The target was the bacterial putative HTH-type transcriptional regulator YbaQ.

Target sequence: MRDPIHPGEILADELSFIGFSANQLAKALHVPANRVSQIVGGRRGVTADTALRLGRFFGAGPELWLNLQKAYELDMARRDAGDLESIVAYDKSA

Starting minibinder: MTREEMKEALDELEREVAEGRVDPESWPAEDAEAILEQLRAAVNGDGFLPGMVRRFLRELKAALR

Here is the predicted structure of the unmutated complex.
């Protein structure tokens, strides 16, 4: 099982590549500066609104960013879940 | 990384996944395929995501058998 990857790590990678600060990206996205810095720092998730803006700026659709957020949330939830195996799957074949 | 280099990196990743060389315990094939499909779509459009491509190149190569 891979380590969970917060979407903010991916965003930080892109910012590093293009030489943008979190504040510069926030200005480009027309959002408050702390939204981007908190995402990059792993303290805030990517919402649909942010995903739309990121998709426009980087030239991809919002789904890429939302799917990264979804994968992170599932990875974290699996690490926190204590008793998933005790849930008996529905078996309609019997 | 140029747009052409992104495309070449994606070609390599897609080949590794298609040939079953990524360890499914580290990366289930459906998860890897979903990520690559969306990255390919973005790169085929106007998207420029070299950080993400380089990141997943590293992650998937680390998961090769």
């Amino acid at each position: 099982m891979r380590d969970p990857i917060h979407p903010g790590e991916i965003l930080a990678d892109e910012l590093s590549f293009i030489g943008f600060s979190a504040n510069q990206l926030a200005k480009a996205l027309h959002v408050p500066a702390n939204r981007v810095s908190q995402i990059v720092g792993g303290r805030r998730g990517v919402t649909a609104d942010t995903a739309l803006r990121l998709g426009r700026f980087f030239g991809a659709g919002p789904e890429l960013w939302l799917n990264l957020q979804k994968a992170y949330e599932l990875d974290m939830a699996r690490r926190d879940a204590g008793d998933l195996e005790s849930i008996v799957a529905y078996d309609k074949s019997a | 990384m140029t747009r052409e280099e992104m495309k070449e990196a994606l070609d390599e990743l897609e080949r590794e996944v298609a040939e079953g060389r990524v360890d499914p315990e580290s990366w289930p094939a459906e998860d890897a395929e979903a990520i690559l499909e969306q990255l390919r779509a973005a790169v085929n459009g106007d998207g420029f995501l070299p950080g993400m491509v380089r990141r997943f190149l590293r992650e998937l190569k680390a998961a090769l058998r």

All structures and binding effects described here came from computation, not from measurement.

## Mutant 1

Met1→Lys, Pro28→Phe and Leu49→Arg in the binder were together a large loss for predicted binding. In the starting design, which remained the template, Met1 lay against target Phe17, Pro28 grazed target Arg2, and Leu49 rested on target Glu14 and Phe58. The mutant could not be placed reliably. A charge at the partly nonpolar site of Leu49 may have been costly, but that substitution was not isolated.

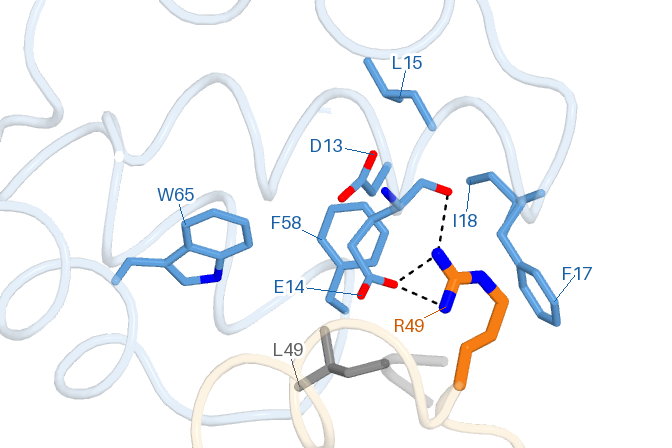
Leu49→Arg near target Glu14, Phe17 and Phe58, with the old side chain gray, the new one orange and target residues blue. Throughout, dashed lines are the polar contacts of just the one model drawn; the text counts only contacts that most of the models share.

## Mutant 2

With Gln38→Val, Leu49→Glu and Phe56→Ile, the binder's modelled hold loosened sharply. In the template, Gln38 met target Leu64, and Phe56 covered target Ile10 and Leu68. No dependable binding arrangement emerged for the mutant. Repulsion between Glu49 and target Glu14 was one possible cause, and loss of the aromatic ring at 56 another.

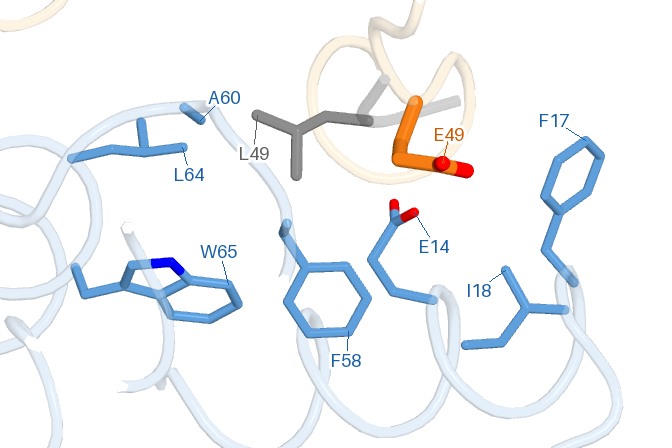
Leu49→Glu among target Glu14, Phe58, Ala60 and Leu64.

## Mutant 3

The mutant carrying Asp46→Asn, Pro50→Ala and Met52→Leu was predicted to bind much less strongly. Asp46 had only brushed target Gly59, whereas Pro50 lay on target Phe17 and Met52 reached target Ile10, Leu64, Trp65 and Leu68. Reshaping those two helix 3 residues may have spoiled the nonpolar fit, though the mutant's placement was too uncertain to tell.

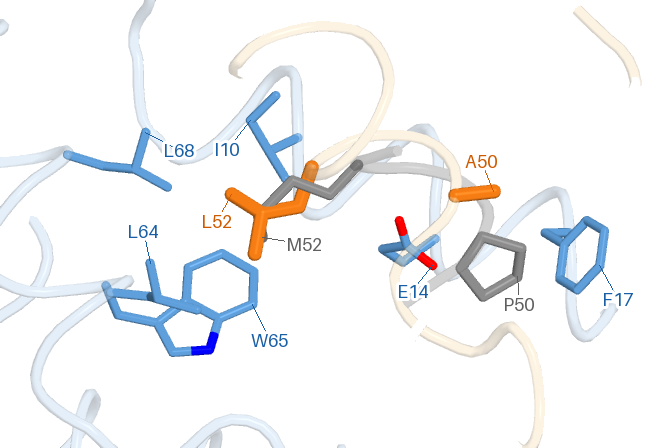
Met52→Leu and Pro50→Ala with target Ile10, Phe17, Leu64 and Leu68.

## Mutant 4

When Pro50→His was applied, computed binding weakened. Histidine kept the contact with target Phe17 and added a hydrogen bond from its backbone to target Glu14. Elsewhere, binder Leu49 and Phe56 gained contacts, but Met1 and Arg54 left target Phe17, and Ala42 left target Ala60. Proline's rigidity may have helped set the start of helix 3.

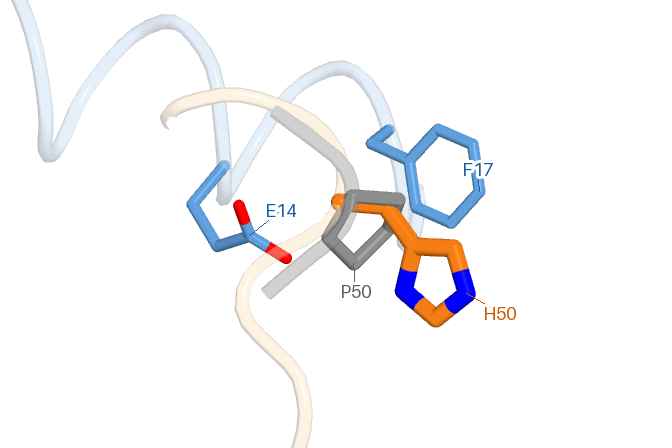
Pro50→His beside target Glu14 and Phe17.

## Mutant 5

For Leu39→Pro, predicted binding deteriorated relative to the template. Leu39, in helix 2, had made only glancing contact with target Leu64, yet the mutant had no trustworthy placement. Proline lacks the amide hydrogen that helical hydrogen bonding needs, so a distorted helix seemed a likelier cause than the lost contact.

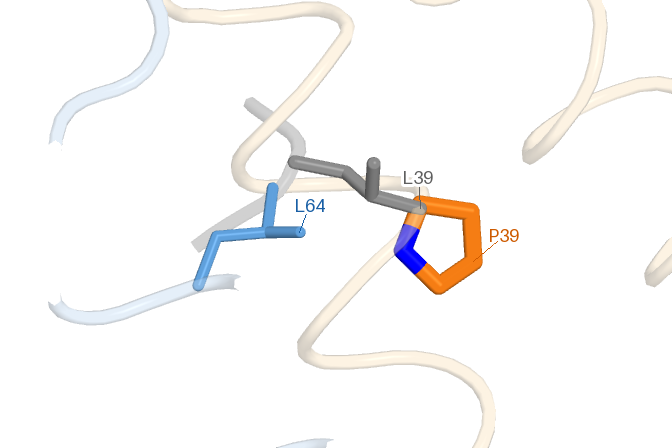
Leu39→Pro beside target Leu64.

## Mutant 6

Asp31→Pro yielded a tighter predicted binder, which became the template. Asp31, in helix 2, had formed a salt bridge with target Arg2, while proline merely skimmed target Ala71. Farther along the helix, however, Ile35 gained target Asn67 and Leu68, and Gln38 gained target Glu63. Proline is often tolerated near the beginning of a helix, and the added packing may have outweighed the lost bridge.

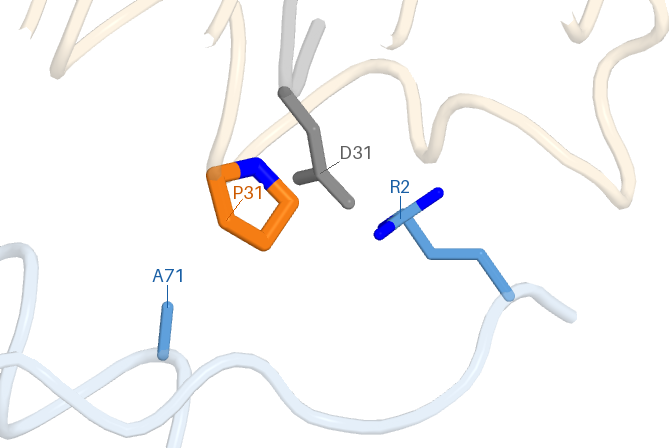
Asp31→Pro with target Arg2 and Ala71.

## Mutant 7

Leu13→Met, Leu49→Val and Met52→Tyr were a gain for modelled binding, and all were carried forward. Val49, in the loop before helix 3, kept target Glu14 and Phe58 and added Ala60 and Leu64. Tyr52 retained target Ile10, Leu64 and Leu68 and its backbone hydrogen bond to Glu14, but lost Trp65. Binder position 13 had no steady contact in either form.

Binder Phe48 also gained target Ile18, and Phe56 gained target Ile5, while the recently acquired helix 2 contacts disappeared. A better nonpolar fit around the loop and helix 3 was plausible, but no single substitution could be credited.

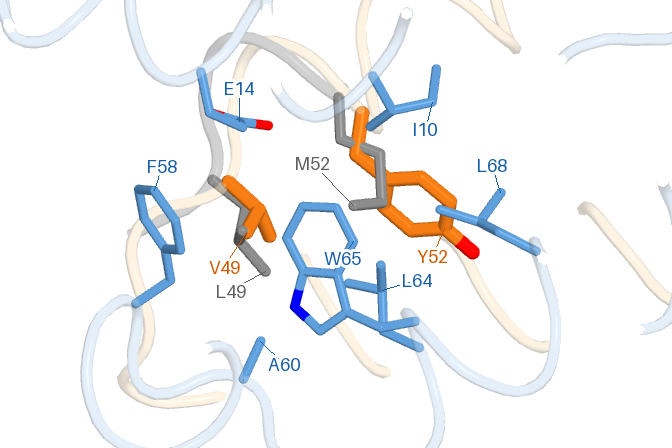
Met52→Tyr and Leu49→Val among target Ile10, Glu14, Phe58, Ala60 and Leu64.

## Mutant 8

With Gln38→Tyr, Pro50→Tyr and Glu59→Val, the expected hold on the target loosened greatly. In the template, Gln38 grazed target Asn67, Pro50 sat on target Phe17, and Glu59 leaned on target Ile5. The bulky tyrosines may have crowded the interface, but there was no reliable complex to confirm it.

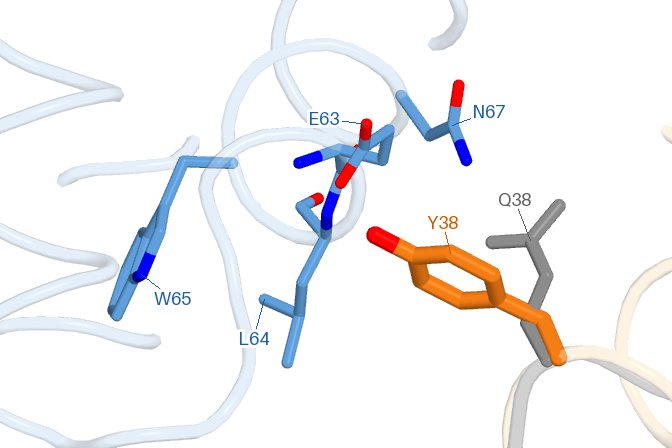
Gln38→Tyr, laid onto the template's pose, near target Glu63, Leu64, Trp65 and Asn67.

## Mutant 9

The Gly51→Arg, Arg55→Met and Glu59→Leu mutant was computed to bind far less strongly. All three sites were in helix 3: the Gly51 backbone hydrogen-bonded to target Glu14, Arg55 paired with target Glu9, and Glu59 touched target Ile5. The mutant found no convincing position. Arginine may have been too large for the close approach at 51, and methionine could not supply a salt bridge at 55.

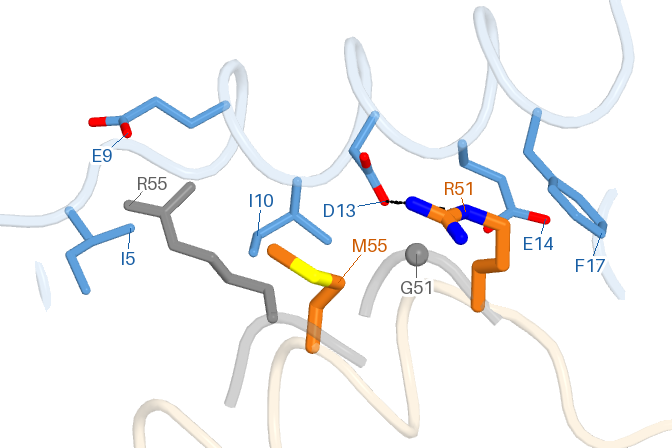
Gly51→Arg and Arg55→Met with target Glu9, Ile10, Asp13 and Glu14.

## Mutant 10

When Pro28→Asp, Tyr52→Trp and Phe56→Ile were applied, predicted binding weakened severely. Pro28 had been marginal, but Tyr52 and Phe56 together covered target Ile5, Ile10, Leu64 and Leu68. Enlarging one and shrinking the other may have broken their match to that hydrophobic patch, although the new contacts could not be established.

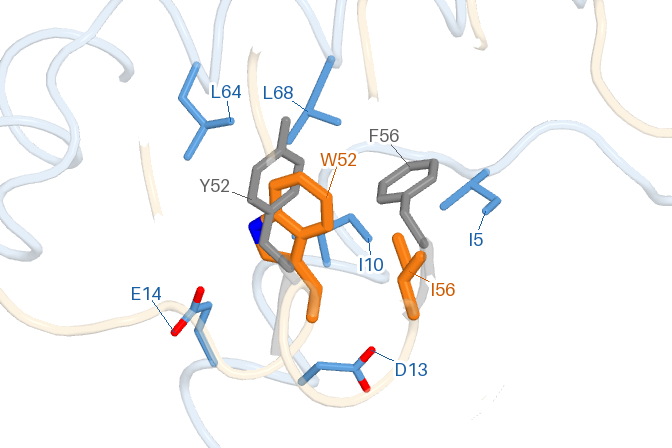
Tyr52→Trp and Phe56→Ile with target Ile5, Ile10, Leu64 and Leu68.

## Mutant 11

For Ser26→Val, Arg54→Met and Arg55→Lys, modelled binding stayed about level, and the template was kept. Position 26 still only brushed target Met1 and Arg2, and Met54 lay on target Phe17 as arginine had. Lys55 preserved the salt bridge to target Glu9 and the contact with Ile10, adding Ile5, while binder Arg58 paired with target Asp13. The replacements apparently did much the same jobs as the originals.

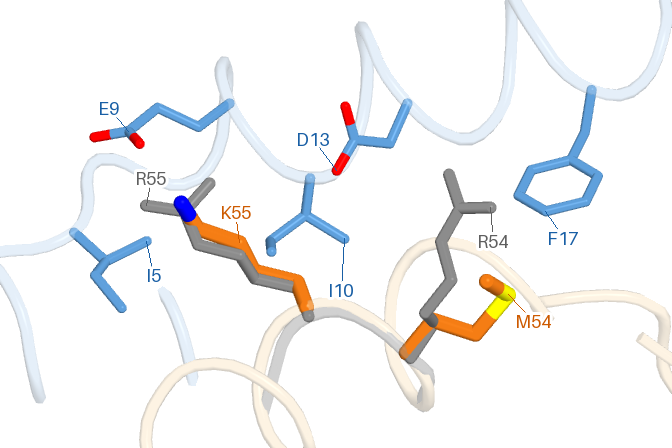
Arg55→Lys and Arg54→Met with target Glu9, Ile10, Asp13 and Phe17.

## Mutant 12

Ala34→Arg yielded a much looser predicted binder. Neither residue at this helix 2 position made steady contact with the target, and the only contact lost was between binder Val49 and target Phe58. The contacts did not explain so large a drop.

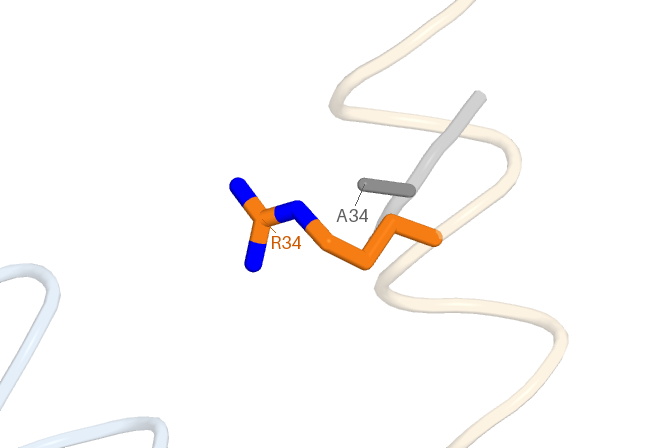
Ala34→Arg, with no target residue close enough to be drawn.

## Mutant 13

Val17→Ile, Pro31→Asp and Ala34→Arg were a gain for computed binding, and this mutant became the template. Where Pro31 had only grazed target Arg2, the restored aspartate lay against it and formed a salt bridge. Binder Ser26 gained a backbone hydrogen bond to the same arginine. Binder positions 17 and 34 had no steady target contact before or after.

The firmer grip on target Arg2 may have helped, but proline had earlier beaten aspartate at 31, and Ala34→Arg alone had fared badly. The effects therefore seemed to depend on the surrounding sequence.

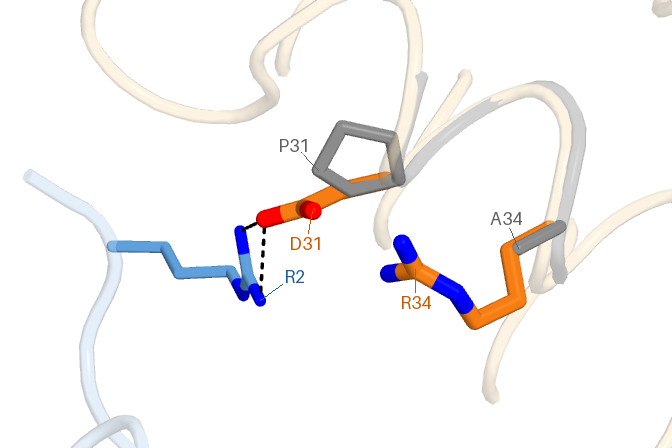
Pro31→Asp and Ala34→Arg with target Arg2.

## Mutant 14

With Arg55→Met, the binder's predicted hold loosened drastically. Arginine had formed salt bridges with target Glu9 and Asp13 while resting on Ile10. Methionine touched target Glu9 and Ile10 but made no bridge, and a new one between binder Arg54 and target Asp13 did not make up the difference. Together with the earlier tolerance of lysine, this suggested that position 55 needed positive charge.

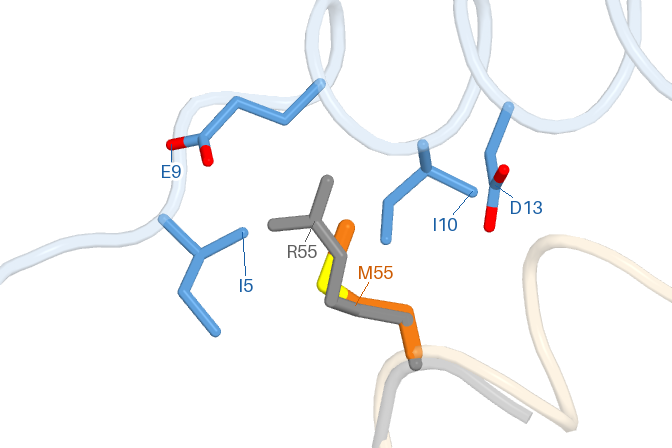
Arg55→Met among target Ile5, Glu9, Ile10 and Asp13.

## Mutant 15

The Ser26→Glu, Pro50→Val and Tyr52→Phe mutant was expected to bind much less strongly. Glu26 lost the backbone hydrogen bond to target Arg2, while Val50 still met target Phe17. Phe52 kept the hydrophobic contacts and added target Trp65, but lost its backbone hydrogen bond to target Glu14.

Binder Val49 also came away from target Glu14, Ala60 and Leu64 as helix 2 picked up the latter two. The binder may have shifted in its seat, so the missing tyrosine hydroxyl could not be singled out.

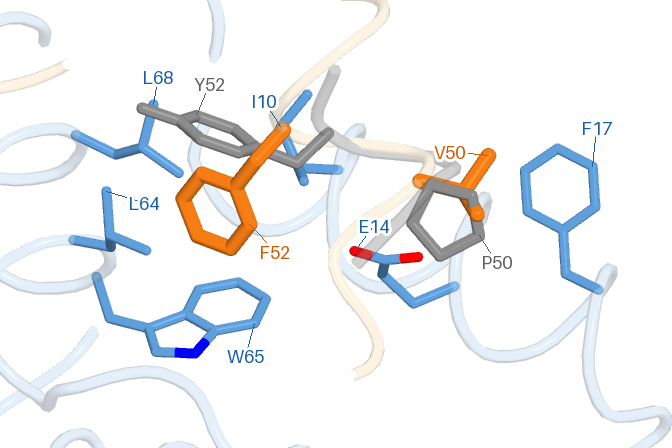
Tyr52→Phe and Pro50→Val with target Glu14, Phe17, Leu64 and Trp65.

## Mutant 16

When Val49→Tyr was applied, modelled binding was essentially unchanged, and the template stayed. Tyrosine kept target Glu14, Phe58 and Leu64, traded Ala60 for Trp65, and hydrogen-bonded to Trp65 and the Gly59 backbone. Binder Met1 gained target Phe17, and binder Glu59 paired with target Arg2. However, binder Glu25, Ser26 and Asp31 lost their polar links to target Met1 and Arg2, so gains and losses may have cancelled.

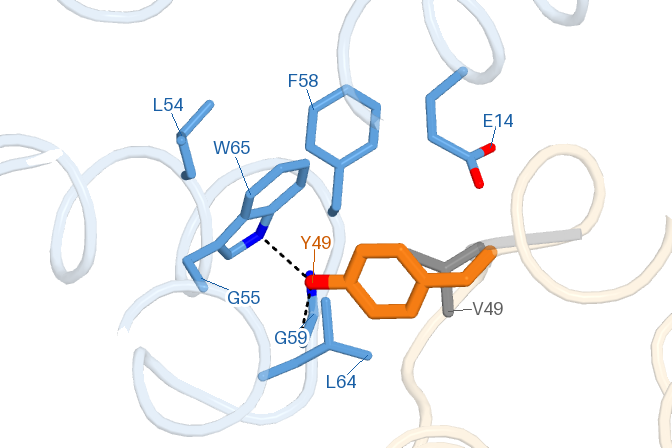
Val49→Tyr among target Glu14, Phe58, Gly59, Leu64 and Trp65.

## Final design

Mutant 13 was the best overall, with a confidently modelled interface and far better predicted binding than the start. It carried Leu13→Met, Val17→Ile, Ala34→Arg, Leu49→Val and Met52→Tyr, with position 31 back at aspartate.

Final sequence: MTREEMKEALDEMEREIAEGRVDPESWPAEDAERILEQLRAAVNGDGFVPGYVRRFLRELKAALR

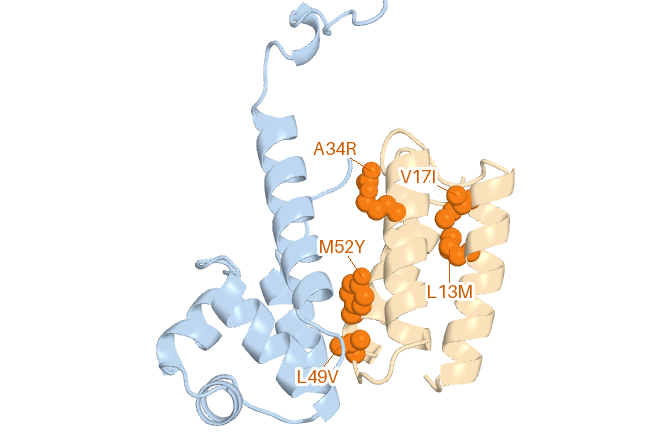
The final complex, with the target pale blue, the binder pale orange and side chains that differ from the start as orange spheres.

## What the predictions favored

Helix 3 and the loop before it carried most of the interface. The predictions favored an uncharged residue at binder position 49, where valine and tyrosine did about equally well, and Tyr52 and Phe56 over the target's Ile5, Ile10, Leu64 and Leu68. Position 55 called for a positive side chain facing target Glu9 and Asp13. Against target Phe17, proline was preferred at 50, while arginine or methionine appeared to serve at 54.

Backbone hydrogen bonds tied binder Gly47 and Phe48 to target Gly59 and Phe58, and binder Gly51 and Tyr52 to target Glu14. Binder residues 25 to 27 and Asp31 held the target's N-terminus, although the preference at 31 varied with context.

The clearest things to avoid were loss of the charge at 55, histidine at 50, proline within helix 2 at 39, and Arg34 without its accompanying substitutions. Charge at 49, bulk at 51 and isoleucine at 56 were also suspect, but were seen only alongside other changes.